# Side-chain swaps in a minibinder against GldH

The target was the gliding motility lipoprotein GldH from Bacteroidota.

Target sequence: MRKALILFLLLAACTKGLLYSSYQAVPSDGWDKNERLLFEYTSADSVGLHNLFITIRNDESFPYSNLFLITTITFPGGNELQDTLEYAMAEPDGRWLGSGMGGVKESKLWYKENVVFPENGVYRIHIAHAMRHNGEEQGIDRLQGITDVGLEIEKAE

Starting binder: MTEEKLKKLFKKKNVDYYIEDDGDIKVYLKYVDKNKIKFIIKGILENGKIYWELDTFSNVSKEDRKKFVELYKAIKEFLEEKKKELQ

Predicted complex (target, then binder):
């Protein structure tokens, strides 16, 4: 049973520094362009450094090699910070960059690095897709192939 | 928080800064120590809303982070007061 204890200690080390992890399923009929997925993080550490990750799970029906996202962080005081993000999801030859067996792949994507949360309280993080067809002003109305979106926050120090 | 008090704080904290006030209020701040950028704060009051760009780099010390939070709060107080004056 000493080997099982060693494995347990290694698993605990892999989760060291994780402060927040939450996932939301995307409806099977697609991710609506007006659907903003909400993640709420309560911060009580105004001087610590944090790394923020967006986790994406996709299946084989996702037809693009890249994923565009818009994020909004609303501070406890009501101020907003918005980002537009682009992530590679596949190699040029079509191989998925995400991990997993079978038809669903998971990608852990760097969102923000070395973040200080300067106010204590609840931060609201909204995530929406920003996919567009070439030459069109309107986005894709309903994005297929994304099964889950997650937010993870870790201590960076 | 007045602009005069804000500038005194910036000089005391030895940061590079720029304040633009020509209809829109923009406060740009960069802290450099030992030739390395530690953090950047950009606060913009435009059309009655306050927007932020906040960057902290991996080499920030605990004291640098306390300075960052203090300066963020001072800039926020300044911009909120300006927002009230324009409404």
């Amino acid at each position: 049973m000493r080997k099982a204890l060693i494995l347990f200690l290694l698993l605990a080390a892999c989760t060291k520094g994780l402060l927040y992890s939450s996932y939301q399923a995307v409806p099977s009929d697609g991710w609506d362009k007006n659907e903003r997925l909400l993640f709420e993080y309560t911060s009580a550490d105004s001087v610590g450094l944090h790394n923020l990750f967006i986790t994406i799970r996709n299946d084989e029906s996702f037809p693009y090699s890249n994923l565009f996202l818009i994020t909004t962080i609303t501070f406890p005081g009501g101020n907003e910070l918005q980002d537009t993000l682009e992530y590679a999801m596949a190699e040029p030859d079509g191989r998925w960059l995400g991990s997993g067996m079978g038809g669903v792949k998971e990608s852990k994507l760097w969102y923000k690095e070395n973040v200080v949360f300067p106010e204590n309280g609840v931060y609201r993080i909204h995530i929406a897709h920003a996919m567009r067809h070439n030459g069109e002003e309107q986005g894709i109305d309903r994005l297929q192939g994304i099964t889950d979106v997650g937010l993870e926050i870790e201590k960076a120090e | 928080m007045t602009e005069e008090k804000l500038k005194k704080l910036f000089k005391k904290k030895n940061v590079d800064y720029y304040i633009e006030d020509d209809g829109d209020i923009k406060v740009y701040l960069k802290y450099v120590d030992k030739n390395k950028i530690k953090f950047i704060i950009k606060g913009i009051l435009e059309n009655g809303k306050i927007y932020w760009e906040l960057d902290t780099f991996s080499n920030v010390s605990k004291e640098d982070r306390k300075k960052f939070v203090e300066l963020y709060k001072a800039i926020k107080e300044f911009l909120e007061e300006k927002k009230k004056e324009l409404q």

All structures and binding effects described here were computed, not measured.

## Step 1

The starting binder, the first reference, received methionine in place of Ile50, alanine in place of Arg65 and glutamate in place of Lys66. Only Arg65 had substantial contacts: it hydrogen-bonded to the target's Val47 backbone, lay against Val47, Leu49 and Val116, and paired with Glu157.

The mutant was expected to bind less avidly than the reference. It had no reliable pose, plausibly because alanine could replace none of arginine's contacts.

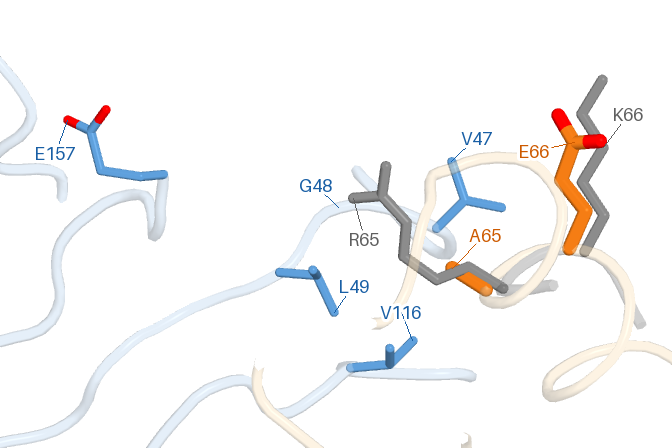
Alanine at 65 and glutamate at 66 near target Val47, Leu49 and Glu157, with old side chains gray, new ones orange and target residues blue. The close-ups each come from a single predicted structure, whose polar contacts are dashed; the description keeps to bonds found in a majority of the models.

## Step 2

Methionine went in place of Phe57 and arginine in place of the binder's Glu80, which had grazed target Asn114 and Asn79, respectively.

The pair was predicted to be strongly unfavorable for binding. No convincing complex emerged, which such faint contacts did not explain.

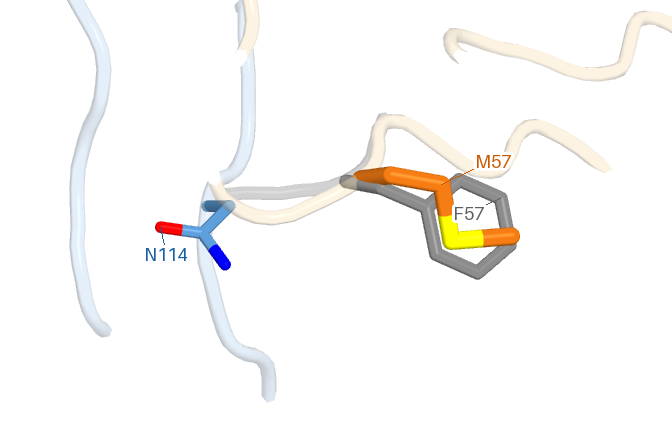
Methionine at 57 near target Asn114, overlaid on the reference pose.

## Step 3

This step put methionine in place of Ile50, phenylalanine in place of Ser58 and threonine in place of Lys73. All three had only skimmed the target, Ser58 at Asn114.

The computed outcome was a greatly destabilized complex of uncertain geometry. Phenylalanine may have crowded the target near Asn114, though it was not tested alone.

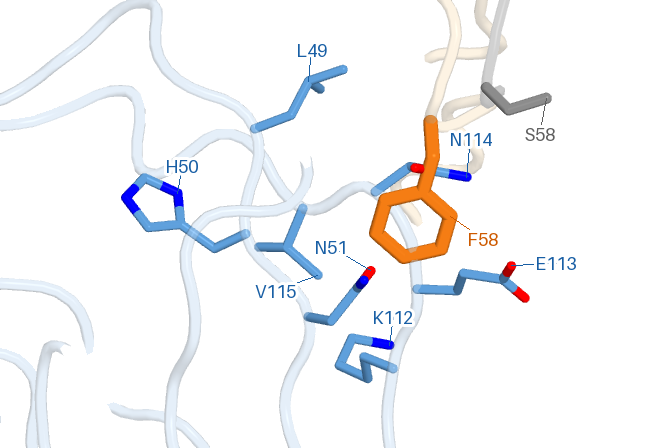
Phenylalanine at 58 near target Leu49 and Asn114, overlaid on the reference pose.

## Step 4

Glutamate went in place of Lys49, which had brushed target Glu80, and phenylalanine in place of Trp52, which had rested on target Asn79.

Once both were introduced, the modelled interaction weakened sharply. The binder could not be placed reliably, perhaps because the two glutamates repelled each other.

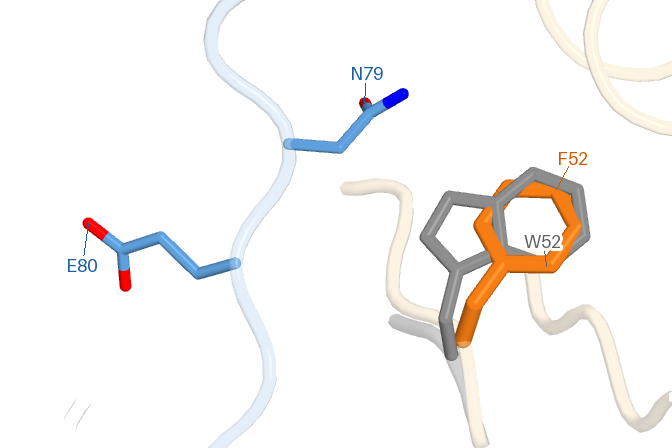
Phenylalanine at 52 near target Asn79 and Glu80, overlaid on the reference pose.

## Step 5

Isoleucine in place of Lys49 and glycine in place of Lys73 altered marginal contacts with target Glu80 and Pro118.

In this variant, the predicted interaction was much weakened and the pose unresolved. Glycine may have loosened the binder's second helix, and losing two positive charges near target glutamates could also have hurt.

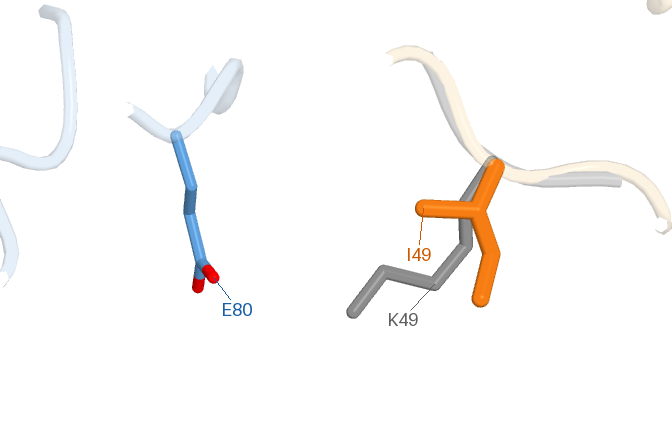
Isoleucine at 49 near target Glu80, overlaid on the reference pose.

## Step 6

The swaps were asparagine in place of Trp52, phenylalanine in place of Arg65 and aspartate in place of Val69. The old residues had engaged the target's Asn79, Val47 region and Pro118, respectively.

This mutant was expected to bind far less avidly. It lacked a dependable pose, possibly because arginine's hydrogen bond was gone and a charge now faced a nonpolar proline.

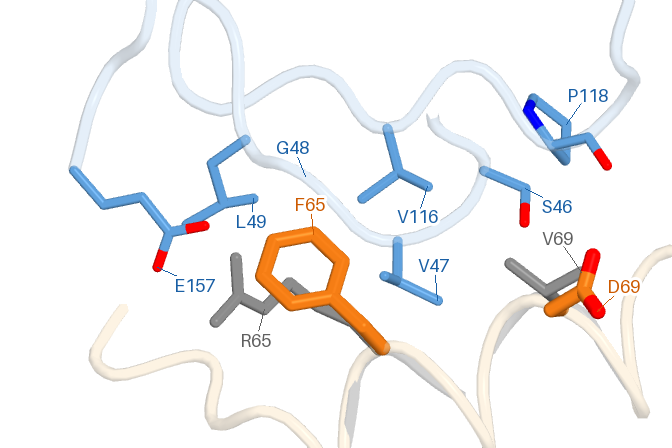
Phenylalanine at 65 and aspartate at 69 near target Val47 and Pro118, overlaid on the reference pose.

## Step 7

Glutamate went in place of Tyr51, threonine in place of Val69 and phenylalanine in place of Lys76. In order, the originals had grazed target Glu80, covered Pro118 and formed a salt bridge with Glu119.

The combination was computed to be highly unfavorable, with no trustworthy pose. Repulsion from target Glu80 or added polarity against Pro118 could have been responsible.

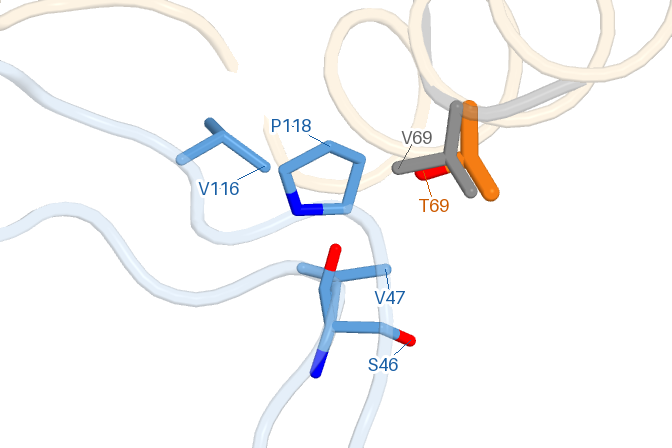
Threonine at 69 near target Val116 and Pro118, overlaid on the reference pose.

## Step 8

Still unchanged, the reference received isoleucine in place of Trp52, aspartate in place of Glu53 and lysine in place of Ser58. Trp52 had leaned on target Asn79, Glu53 had lacked a steady partner, and Ser58 had brushed target Asn114.

The predicted outcome was a greatly stabilized complex, and this design became the reference.

Ile52 kept the packing on target Asn79 and added a backbone hydrogen bond to it, Asp53 just reached target Leu81, and Lys58 made no lasting contact. Elsewhere, binder Leu54 met target Lys112, while binder Phe57 lay on target Leu49 and bonded backbone to backbone with Asn114. The binder lost Thr56's hydrogen bond, Val60's packing and Lys76's salt bridge. A smaller, strand-favoring residue at 52 may have let the fourth strand settle closer, although no swap was isolated.

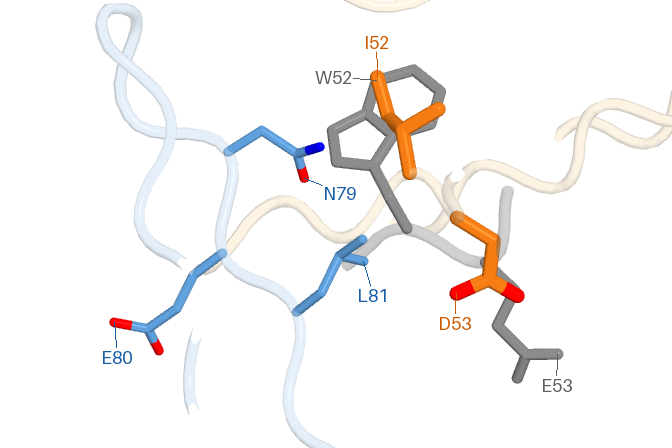
Isoleucine at 52 and aspartate at 53 beside target Asn79, Glu80 and Leu81.

## Step 9

Serine went in place of Phe57 and threonine in place of Val60, both in a loop. Phe57 had contacted target Leu49 and Val116 and hydrogen-bonded to Asn114, whereas Val60 had no regular partner.

Once these were introduced, the modelled interaction strengthened, and both were carried forward.

The new residues touched the target only lightly. However, binder Thr56 regained its bond to the target's Asn114 backbone and packed against Val116, and binder Arg65 settled onto target Val47. The benefit probably came through these neighbors.

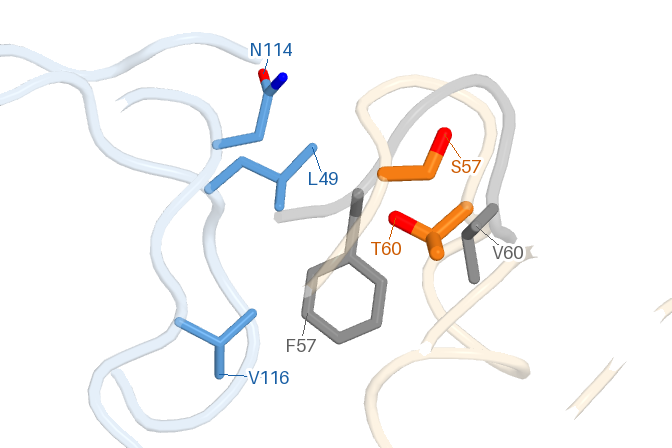
Serine at 57 and threonine at 60 near target Leu49, Asn114 and Val116.

## Step 10

This step put phenylalanine in place of Tyr51, threonine in place of Ser61 and leucine in place of Phe68. Tyr51 had skimmed target Asn79 and Glu80, Ser61 had no steady contact, and Phe68 had rested on target Val116.

In this variant, the predicted interaction was strengthened, making it the reference.

Contacts at the swapped positions stayed the same. Binder Asp53 and Thr56 gained packing on target Leu81 and Leu49, respectively, while Thr56 lost its hydrogen bond and binder Leu54 left target Phe75. This suggested subtle repacking without identifying the responsible swap.

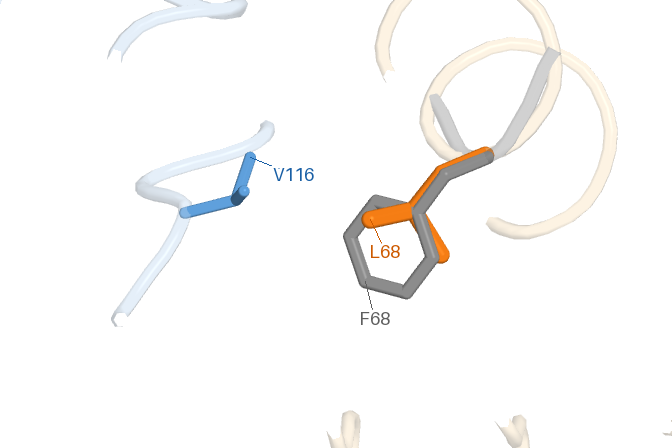
Leucine at 68 beside target Val116.

## Step 11

Phenylalanine went in place of Ser57, serine in place of Lys58 and glutamate in place of Lys66. The first two positions had brushed target Leu49 and Asn114, the third Val47.

The mutant was expected to bind about as well as the reference and was not kept. Its contacts remained faint, suggesting tolerant positions and arguing against phenylalanine at 57 being harmful in itself.

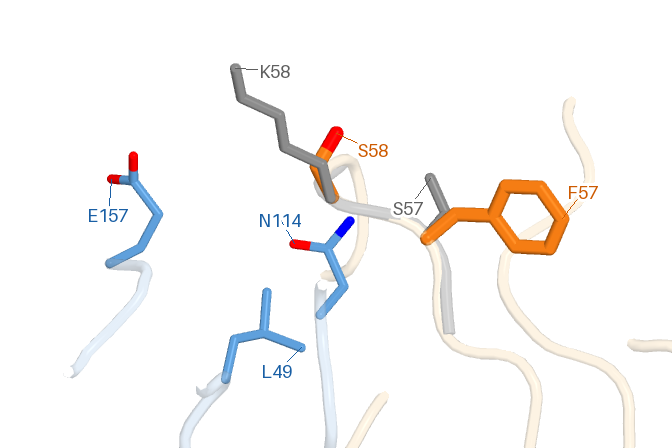
Phenylalanine at 57 and serine at 58 near target Leu49, Asn114 and Glu157.

## Step 12

The swaps were tryptophan in place of Phe51, glutamine in place of Lys58 and tyrosine in place of Lys62. Lys62 had lain against target Val47, while the others were peripheral.

The set was predicted to be roughly neutral, so the reference stood. Trp51 reached target Leu81 and Tyr62 kept the Val47 contact, but the extra packing apparently added little.

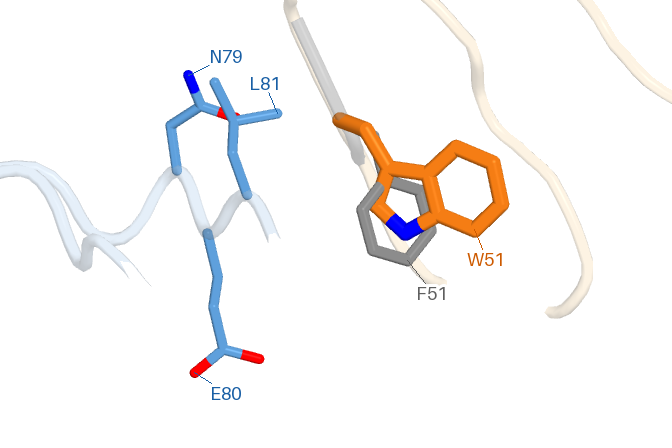
Tryptophan at 51 near target Asn79, Glu80 and Leu81.

## Step 13

Glutamate went in place of Leu54, methionine in place of Lys62 and phenylalanine in place of Tyr72. Leu54 had touched target Pro118, and Lys62 target Val47. Tyr72 had nestled against target Phe75, Pro118 and Glu119, hydrogen-bonding to the last.

The computed outcome was severe destabilization, without a credible pose. Burying a charge at 54 and removing tyrosine's hydroxyl were both plausible causes.

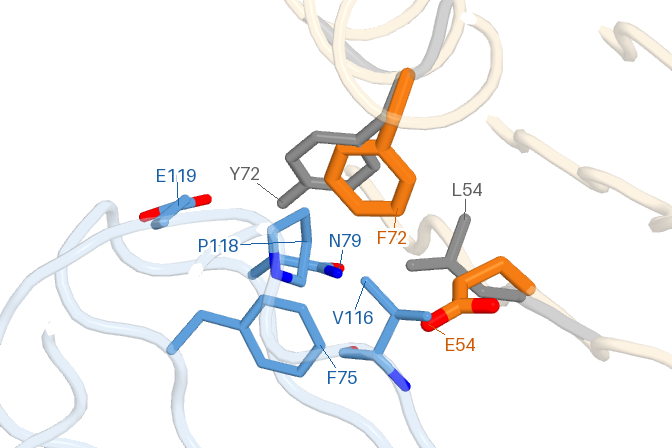
Glutamate at 54 and phenylalanine at 72 near target Phe75, Pro118 and Glu119, overlaid on the reference pose.

## Step 14

This step put asparagine in place of Ile52, aspartate in place of Thr56 and valine in place of the peripheral Lys58. Ile52's backbone had bonded to target Asn79, and Thr56 had sat against target Leu49 and Val116.

Once these were introduced, the predicted interaction weakened greatly, leaving the pose undefined. Asparagine and aspartate generally suit strands poorly, and aspartate's charge probably mismatched the nonpolar patch.

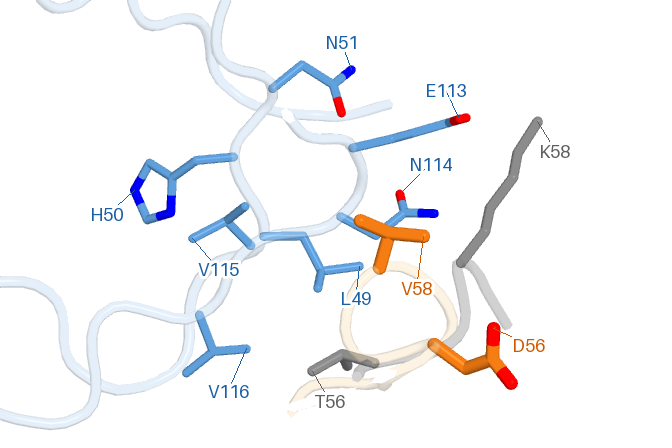
Aspartate at 56 and valine at 58 near target Leu49, Asn114 and Val116, overlaid on the reference pose.

## Step 15

Leucine went in place of both Phe51 and Lys66, two marginal contacts, and valine in place of Thr56, which had rested on target Leu49 and Val116.

In this variant, the modelled interaction was essentially preserved, and the reference stayed. Leu51 met target Leu81, and Leu66 met target Val47. Val56 kept threonine's contacts, suggesting that shape mattered more there than the hydroxyl.

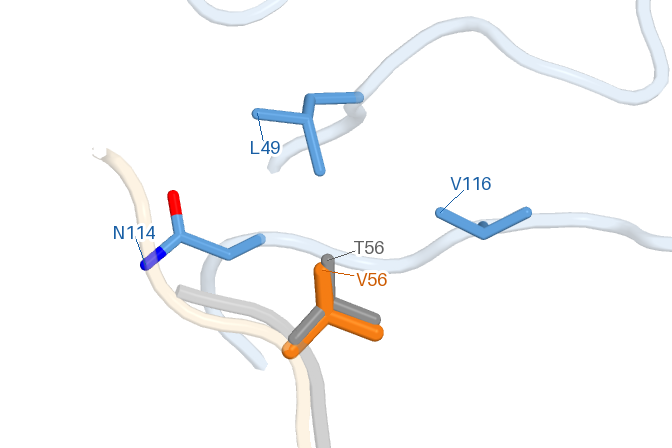
Valine at 56 near target Leu49, Asn114 and Val116.

## Step 16

Leucine in place of Arg65 and serine in place of Tyr72 altered residues that had packed against, and hydrogen-bonded to, target Val47 and Glu119, respectively.

The mutant was expected to bind far less avidly. No reliable complex appeared, probably because the shorter side chains could not reproduce those contacts.

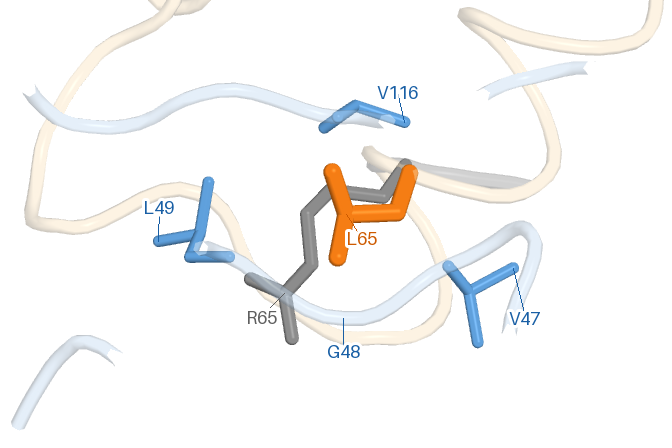
Leucine at 65 near target Val47, Leu49 and Val116, overlaid on the reference pose.

## Step 17

Methionine went in place of Lys66, phenylalanine in place of Leu68 and isoleucine in place of Tyr72. In order, the originals had grazed target Val47, touched Val116, and spanned Phe75, Pro118 and Glu119.

The swaps were predicted to be very unfavorable, and the binder's placement was uncertain. Since earlier references had accommodated Phe68, losing Tyr72 seemed the likeliest cause.

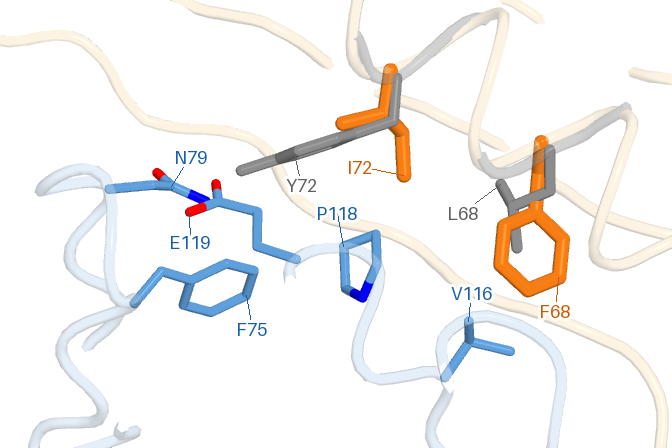
Phenylalanine at 68 and isoleucine at 72 near target Phe75, Val116 and Glu119, overlaid on the reference pose.

## What GldH wanted from a binder

The best design came from step 10 and combined the swaps of steps 8, 9 and 10. It had a confidently modelled interface and was predicted to bind far better than the start.

Final binder: MTEEKLKKLFKKKNVDYYIEDDGDIKVYLKYVDKNKIKFIIKGILENGKIFIDLDTSKNTTKEDRKKLVELYKAIKEFLEEKKKELQ

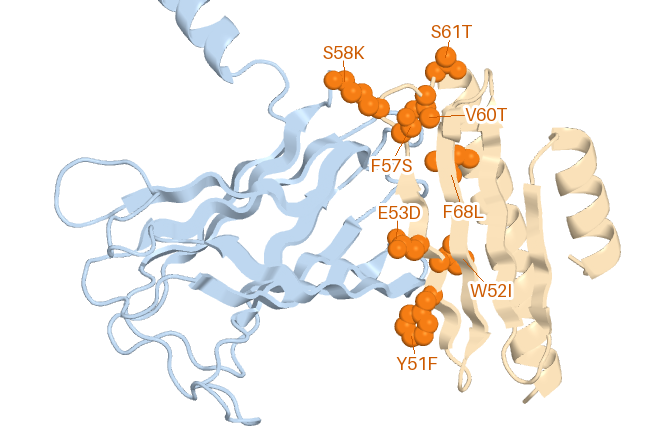
The final complex, with the target pale blue, the binder pale orange and side chains changed from the start as orange spheres.

On the binder's fourth strand, the predictions favored isoleucine at 52, its backbone bonded to target Asn79, and aspartate at 53 against target Leu81. They also favored nonpolar leucine at 54 on target Pro118, and a compact, branched threonine or valine at 56 on target Leu49 and Val116.

On the second helix, they favored two residues that combined packing with a hydrogen bond: Arg65 at target Val47, and Tyr72 at target Phe75, Pro118 and Glu119. Between them, the binder's aliphatic Leu68 and Val69 covered target Val116 and Pro118. Binder positions 51, 57, 58, 62 and 66 accepted some variety.

The predictions disfavored every variant that replaced Arg65 or Tyr72, or put an acidic residue at 54, 56 or 69. Those swaps always came with others, so their individual costs remained inferences, but they were the clearest ones to avoid.